Mutating an antibody Fv against a Streptomyces cupin domain protein

An arginine on one strand of the target, a cupin domain-containing protein from Streptomyces, meets both chains of the starting antibody Fv, pairing with acidic side chains while hydrophobic and aromatic ones rest against it. All structures and outcomes described here are computed predictions, plausible but untested by experiment.

Target sequence: MRVNTPGEADVFTTATGAMTSLATPSRGTSEVSAWTVHMPAHSRGPLHSVDREQVWLPLSGTLTIEVDGEDRSVAPGQAAILPAGEPRQIRTGEEAAEVVVCMANHCLATVTATGEVRQVPWTE

Starting Fv: VH: QVQLVQSGAEVKKPGASVKVSCKAFGYTFTDYFMHWVRQAPGQGLEWVGWIVVTSGKTNYAQKFQGRVTMTRDTSISTAYMELSRLRSDDTAVYYCARGADTYIAPNDLKYWGQGTMVTVSS VL: DIQMTQSPSSVSASVGDRVTIACRASQSIRIFLNWYQQRPGKAPQLLIYAASNLESGVPSRFSGSGSGTDFTLTINSLQPEDFATYYCQQELSNPVTFGGGTKLEIK

Predicted starting complex, target first:
Amino acid sequence: MRVNTPGEADVFTTATGAMTSLATPSRGTSEVSAWTVHMPAHSRGPLHSVDREQVWLPLSGTLTIEVDGEDRSVAPGQAAILPAGEPRQIRTGEEAAEVVVCMANHCLATVTATGEVRQVPWTE
Amino acid sequence: QVQLVQSGAEVKKPGASVKVSCKAFGYTFTDYFMHWVRQAPGQGLEWVGWIVVTSGKTNYAQKFQGRVTMTRDTSISTAYMELSRLRSDDTAVYYCARGADTYIAPNDLKYWGQGTMVTVSS
Amino acid sequence: DIQMTQSPSSVSASVGDRVTIACRASQSIRIFLNWYQQRPGKAPQLLIYAASNLESGVPSRFSGSGSGTDFTLTINSLQPEDFATYYCQQELSNPVTFGGGTKLEIK
């Protein structure tokens, strides 16, 4: 059994927030990855897809997730199941959000606007 | 077309400060980081730091902590790097650079300014 | 901080040669390594990302390989425009760090 405590090297800052790696392949997992996401209030992430199914579980703050032109709210106590390959955009309103994200190990993410496809550092 | 256009060459004396500008074209400036990287004559690349344009949050390499300040003016799509208490070993070309994307590849430095030569001499 | 070490520091080669440049990280960076090409008097250009993926517009004579701590850049059938300095860079953790560079010179 392992217990991971994140340090500064485990925090990845993006234009729209920060990801903190907790349980990933380089940190000892063999099947499942998990990290946290911090999104400030009034934030809008890019339209993107991931080739793995993801579960997004807000711990605080409410997310708006747009899929196929339709918005859905995801609040603490709920979970969003985001299918592999499905484009989505994630936003916050008046409150910052803290979210746990889980998926199977190893992914490719695609940002729709730029067409860039990459492995994602905070998931590895 | 994404383009980064930097201010012109500077000659400074030891102890002075320099402020280099980087004007962005062809993309939404507030969606991205701006990195600063320097290269002393005949030497390799050295990361100075980045600024998150929207929030103004910065991260500086330890070597520059306390001497560098990165700022931006979103009304003119311009990032700035100011280096104070200049020494002769700060003589370098200073580049601004933007990542390939805001989310998955912010540190894949795809777009570079032309560089600004800063010469520090007595 | 993750230290990046390149070897050799310089290479002399002729047009048509095959050249291999090495990069070593002080700890595992998985596949999160980029390669840059810098021609004399120019800004660096991103060449390869995630150890082995060619950036758009990069000729297929370039290839990257490796994972963990040991990485290589290979140029097959060297062309005149390939005489430049090459840098590796890790992007797994902060701060961003570069290798010392490898200067590729015409023989």

Binder residues carry the prefix VH or VL, and all others belong to the target. Numbering runs sequentially along each chain. Each mutant is built on and compared with the reference, meaning the best design so far.

Is serine in place of VL Arg30 affinity-enhancing, affinity-reducing or affinity-neutral? Strongly affinity-reducing, by prediction. In CDR-L1, the arginine lies against Ser26 and forms a salt bridge with Glu124 at the end of the target chain. Serine has neither the reach nor the charge for this, which probably explains the loss, although the mutant cannot be placed reliably on the target. The starting design remains the reference.

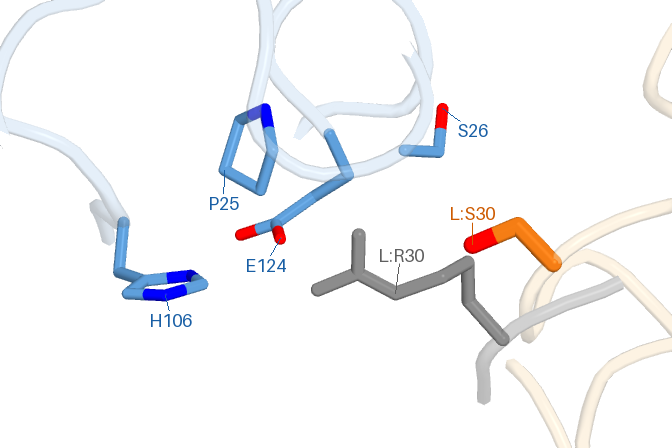
Serine (orange) in place of VL Arg30 (gray), with target Pro25, Ser26, His106 and Glu124 in blue. The close-ups each come from a single predicted structure, whose polar contacts are dashed; a bond that most other predictions lack is treated as absent in the text.

Does serine in place of VL Ile31 affect how the Fv binds? It seems to: predicted binding weakens. This CDR-L1 isoleucine rests on target Gln119, and a small polar side chain would cover less of that residue. The mutant's position is uncertain, so lost packing is only an inference.

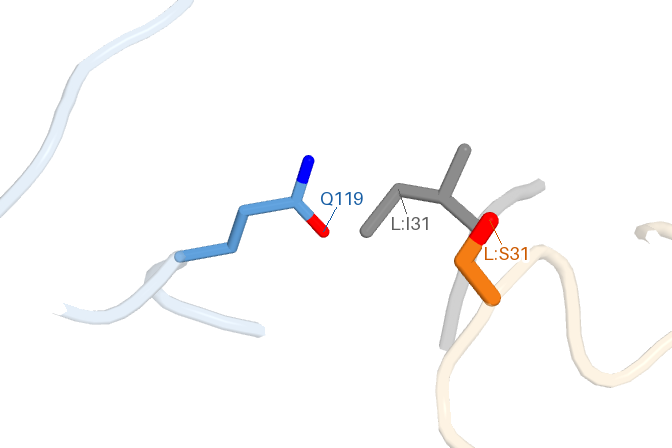
Serine in place of VL Ile31, with target Gln119.

Is tryptophan in place of VH Ala105 a gain, a loss or neutral for binding? A predicted loss. The alanine, in CDR-H3, sits against target Arg118. An indole may be too bulky for a space that suits a methyl group, but there is no dependable structure of the mutant complex to confirm it.

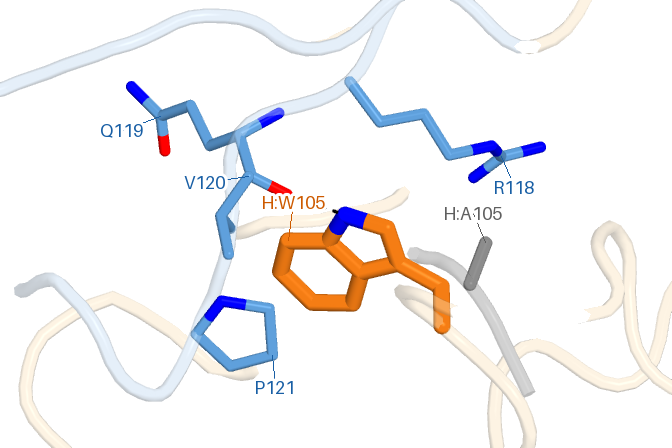
Tryptophan in place of VH Ala105, with target Arg118, Gln119, Val120 and Pro121.

Does phenylalanine in place of VL Arg30 enhance affinity, reduce it or leave it alone? It reduces the computed affinity, though less than serine does. Its contacts cannot be assigned with confidence. A ring could preserve some of the arginine's packing while giving up the salt bridge to Glu124, which would fit the milder loss. The reference is still the starting design.

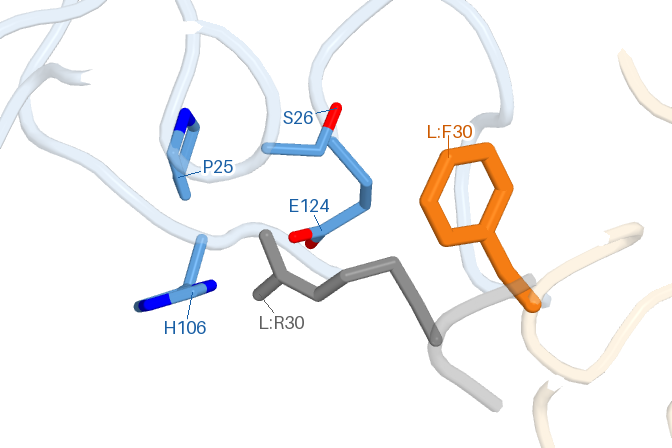
Phenylalanine in place of VL Arg30, with target Pro25, Ser26, His106 and Glu124.

Do aspartate in place of VL Asn94 and tyrosine in place of VL Pro95 together affect binding? They seem to: modelled binding improves. Neither original CDR-L3 residue makes a consistent contact with the target. The aspartate now forms hydrogen bonds with Thr13, including its backbone, while the tyrosine only brushes Glu8. Elsewhere, VL Arg30 gains packing against Glu124.

A carboxylate is a good acceptor for a backbone amide and a threonine hydroxyl, but replacing a proline can also reshape a loop, so the credit cannot be divided. Both mutations are carried forward in the new reference.

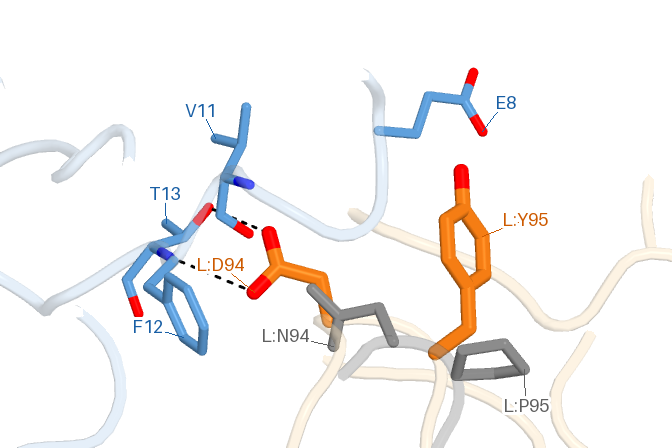
Aspartate in place of VL Asn94 and tyrosine in place of VL Pro95, with target Glu8, Val11, Phe12 and Thr13.

Gain, loss or neutral: which describes proline in place of VH Thr102? A large predicted gain. Both residues make the same backbone-to-backbone hydrogen bond with target Ala15, and the differences appear elsewhere. VH Ile104 gains contact with Val120, VH Tyr103 leaves His48, and VL Glu55 loses both its salt bridge to Arg118 and its unfavorable closeness to the like-charged Glu116.

Proline restricts the backbone and may hold CDR-H3 in a shape that suits the site. It joins the two VL mutations in the reference.

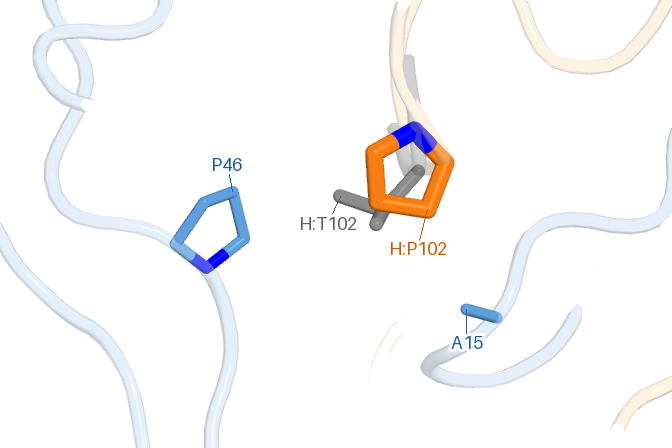
Proline in place of VH Thr102, with target Ala15 and Pro46.

How should phenylalanine in place of VL Arg30, combined with serine in place of VL Ile31, be categorised? As affinity-reducing in the model. In the current reference, the arginine hydrogen-bonds to Ser26 and to the backbone of Pro121 and Glu124. Phenylalanine keeps the packing against Ser26 and Glu124 but cannot donate those bonds, and serine hardly reaches Gln119, where the isoleucine rests. VH Ala100 and VH Asp101 also lose contact with Glu116, and VH Asp101 loses its hydrogen bond to Thr114. The result agrees with each mutation's separate effect on the starting design.

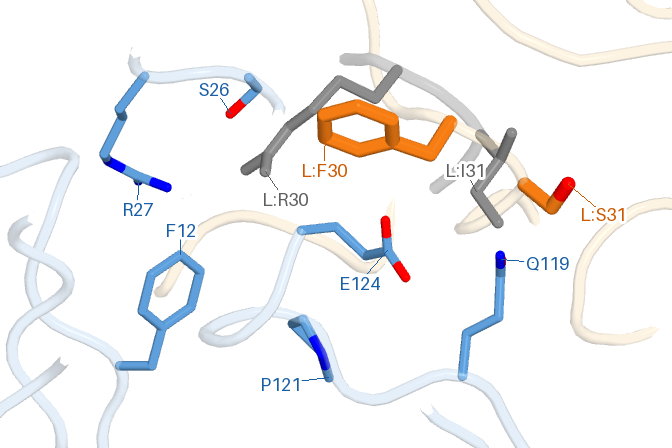
Phenylalanine in place of VL Arg30 and serine in place of VL Ile31, with target Ser26, Gln119, Pro121 and Glu124.

Does histidine in place of VH Tyr103 change binding? It doesn't appear to: predicted binding stays about the same. Histidine keeps the tyrosine's contact with target Pro46 and adds Thr16, while VH Pro102 settles against Ala15. Either flat ring seems adequate here, and the added contacts bring no clear benefit. The reference keeps its tyrosine.

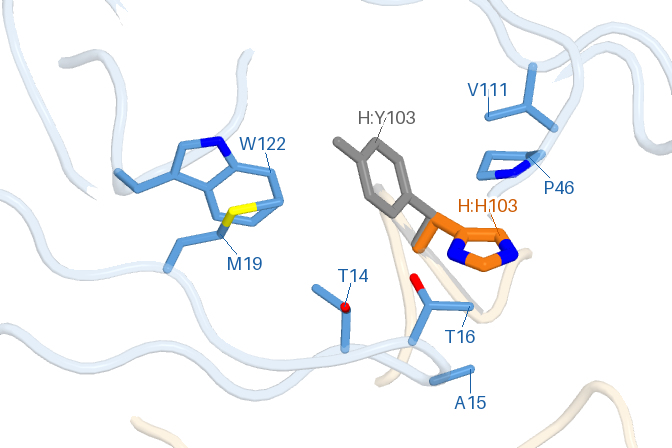
Histidine in place of VH Tyr103, with target residues including Ala15, Thr16 and Pro46.

Which label fits serine in place of VH Ala100 together with tyrosine in place of VL Asp94: gain, loss or neutral? Loss, and it is predicted to be large. The serine trades the alanine's packing against Glu116 for a hydrogen bond to Arg118. The tyrosine gives up the aspartate's contact with Phe12 and its bonds to Thr13, and merely grazes Glu8 and Val11. The Fv shifts on the target, and CDR-H3 loses further contacts with Thr114 and Glu116. Losing the hold on Thr13 is a plausible cause, though this mutant cannot separate the two mutations.

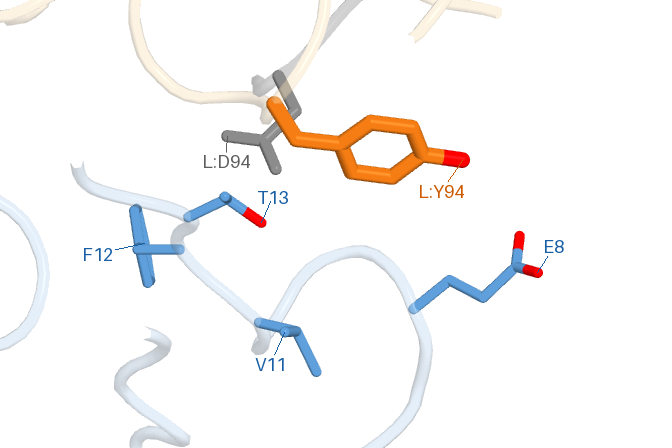
Tyrosine in place of VL Asp94, with target Glu8, Val11, Phe12 and Thr13.

Is histidine in place of VH Tyr103, paired with phenylalanine in place of VH Ile104, enhancing, reducing or neutral for affinity? Reducing, as computed. The isoleucine lies across Ala109, Val111, Glu116, Val117, Arg118 and Val120. Phenylalanine reaches His48 and Trp122 but leaves Glu116 and Val117, while the histidine touches Thr14, Met19 and Trp122 as well as Pro46. Meanwhile VH Ala100 parts from Glu116, and VH Asp101 loses its contact with Val111 and its bond to Thr114. Since histidine alone is about neutral, suspicion falls on the phenylalanine.

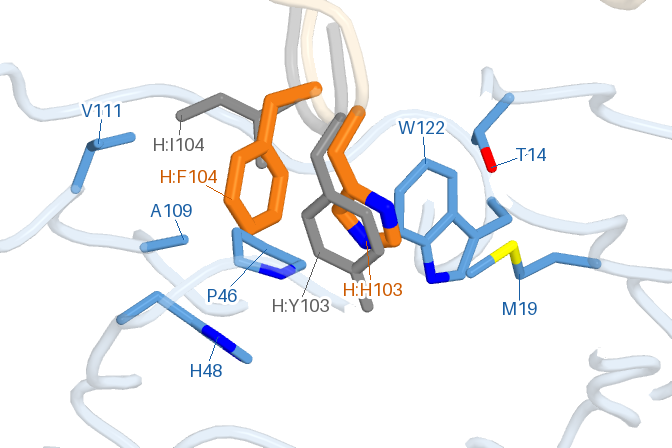
Histidine in place of VH Tyr103 and phenylalanine in place of VH Ile104, with target residues including Pro46, His48, Val111 and Trp122.

Does methionine in place of VL Asp94 affect binding? It seems to: predicted binding weakens sharply. Methionine lies against Glu8, away from Phe12 and Thr13, and its thioether is a poor substitute for a carboxylate as a hydrogen-bond acceptor. VH Ala100 and VH Asp101 lose contacts too. As a single mutation, this supports the idea that the aspartate matters in its own right.

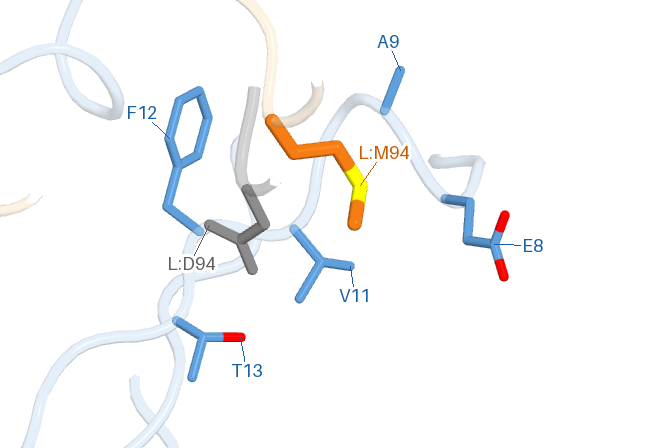
Methionine in place of VL Asp94, with target Glu8, Ala9, Val11, Phe12 and Thr13.

Is phenylalanine in place of VH Ile104, on its own, a gain, a loss or neutral? A large loss in modelled binding. The ring again reaches His48 and Trp122, but now gives up Arg118 along with Glu116 and Val117. VH Ala100 and VH Asp101 also come away from Glu116, and the bond to Thr114 goes. The larger ring probably unseats the loop from this stretch of the target. The milder loss with histidine next door suggests that a smaller neighbor partly accommodates it.

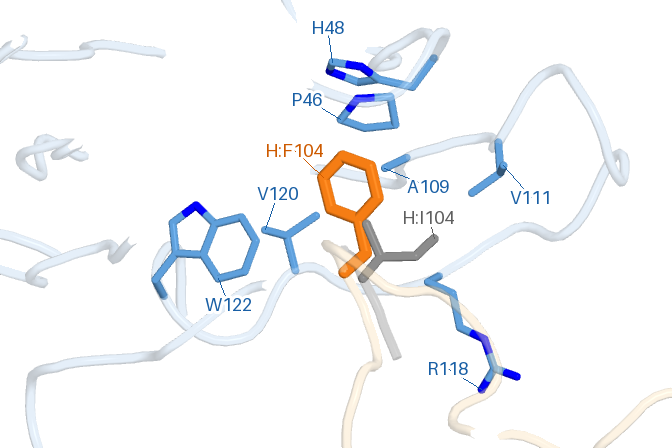
Phenylalanine in place of VH Ile104, with target residues including His48, Val111, Arg118 and Trp122.

Into which category does leucine in place of VL Ile31, with serine in place of VL Asp94, fall? It is predicted to be strongly affinity-reducing. Leucine, branched differently from isoleucine, makes only glancing contact with Gln119. Serine skims Val11 and loses the aspartate's interactions with Phe12 and Thr13, so being small and polar is apparently not enough to keep them. Either mutation or both could account for the drop.

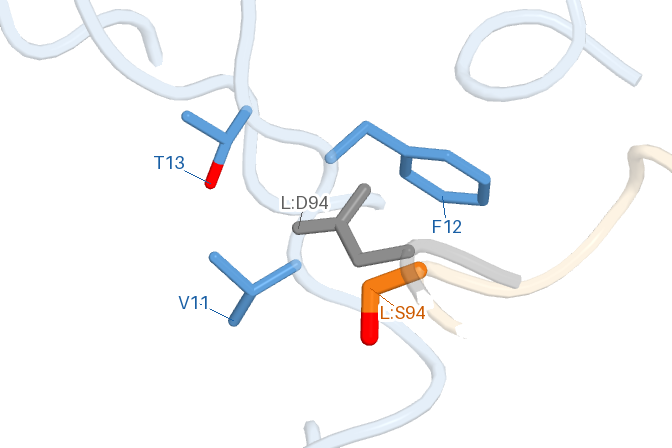
Serine in place of VL Asp94, with target Val11, Phe12 and Thr13.

Does serine in place of VH Ala105 make a difference to binding? It seems to: computed binding is much weaker. Serine sits against Arg118 just as alanine does, so the contacts do not explain the result. One possibility is that its hydroxyl is shielded from water without finding a hydrogen-bond partner. A snug, nonpolar space would also fit the earlier result with tryptophan.

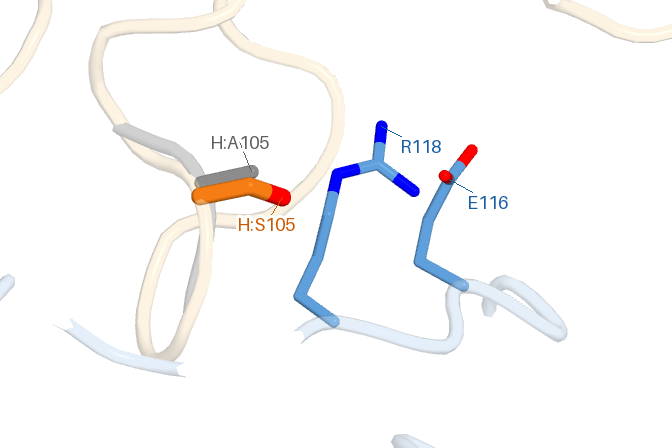
Serine in place of VH Ala105, with target Glu116 and Arg118.

Should arginine in place of VH Ile104 be labelled a gain, a loss or neutral? A large predicted loss. The mutant has no trustworthy bound arrangement, but a long, positive side chain is a likely mismatch for a patch formed largely of alanine and valines beside the positive Arg118. Together with the phenylalanine mutants, this points to a need for both compact shape and hydrophobicity. The reference is unchanged.

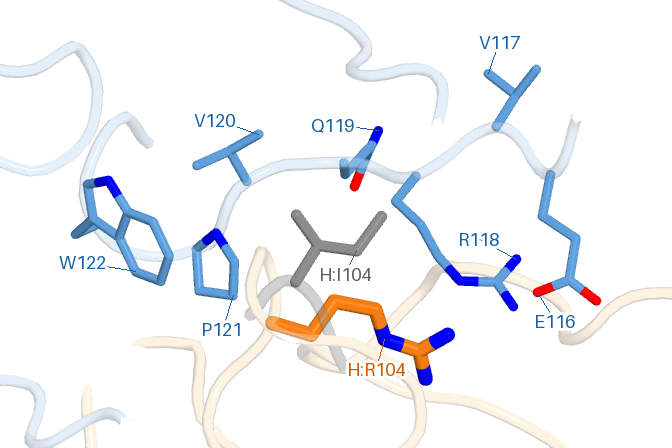
Arginine in place of VH Ile104, with target residues Glu116 through Trp122.

The best design overall carries proline in place of VH Thr102, aspartate in place of VL Asn94 and tyrosine in place of VL Pro95. It is predicted to bind far better than the starting Fv, and its interface is modelled with confidence.

Final Fv: VH: QVQLVQSGAEVKKPGASVKVSCKAFGYTFTDYFMHWVRQAPGQGLEWVGWIVVTSGKTNYAQKFQGRVTMTRDTSISTAYMELSRLRSDDTAVYYCARGADPYIAPNDLKYWGQGTMVTVSS VL: DIQMTQSPSSVSASVGDRVTIACRASQSIRIFLNWYQQRPGKAPQLLIYAASNLESGVPSRFSGSGSGTDFTLTINSLQPEDFATYYCQQELSDYVTFGGGTKLEIK

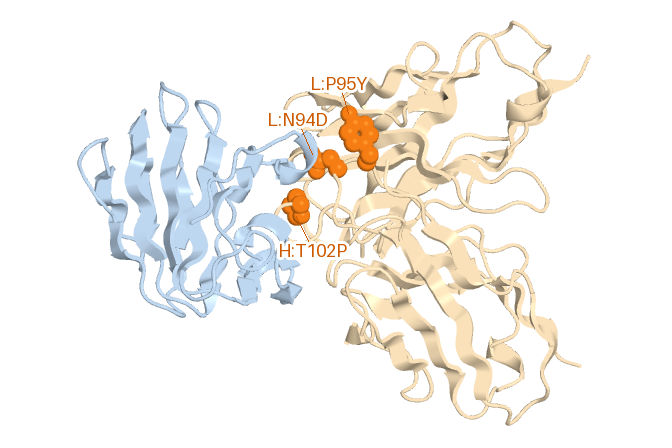
The whole final complex, with the target in pale blue, the binder in pale orange and the side chains that differ from the start as orange spheres.

What, then, does this target want from a binder? Around Arg118, the predictions favor a closely fitted CDR-H3, with a branched hydrophobic side chain at VH Ile104, a small nonpolar one at VH Ala105, and rigid VH Pro102 keeping the backbone bond to Ala15. Tyrosine and histidine serve about equally at VH position 103. Salt bridges from VH Asp108 to Arg118 and from VH Lys110 to Glu116, along with aromatic packing by VH Phe33, VH Trp50, VL Phe32 and VL Tyr49, are present in both the starting and final designs, though no mutant tests them.

In VL, the predictions favor aspartate at position 94 to accept hydrogen bonds from Thr13, arginine at position 30 to engage Ser26 and Glu124, and isoleucine at position 31 against Gln119. The separate contribution of VL Tyr95 is unknown. They disfavor removing those hydrogen-bonding side chains, shrinking VL Ile31, putting a ring or a positive charge at VH position 104, and adding bulk or a hydroxyl at VH position 105.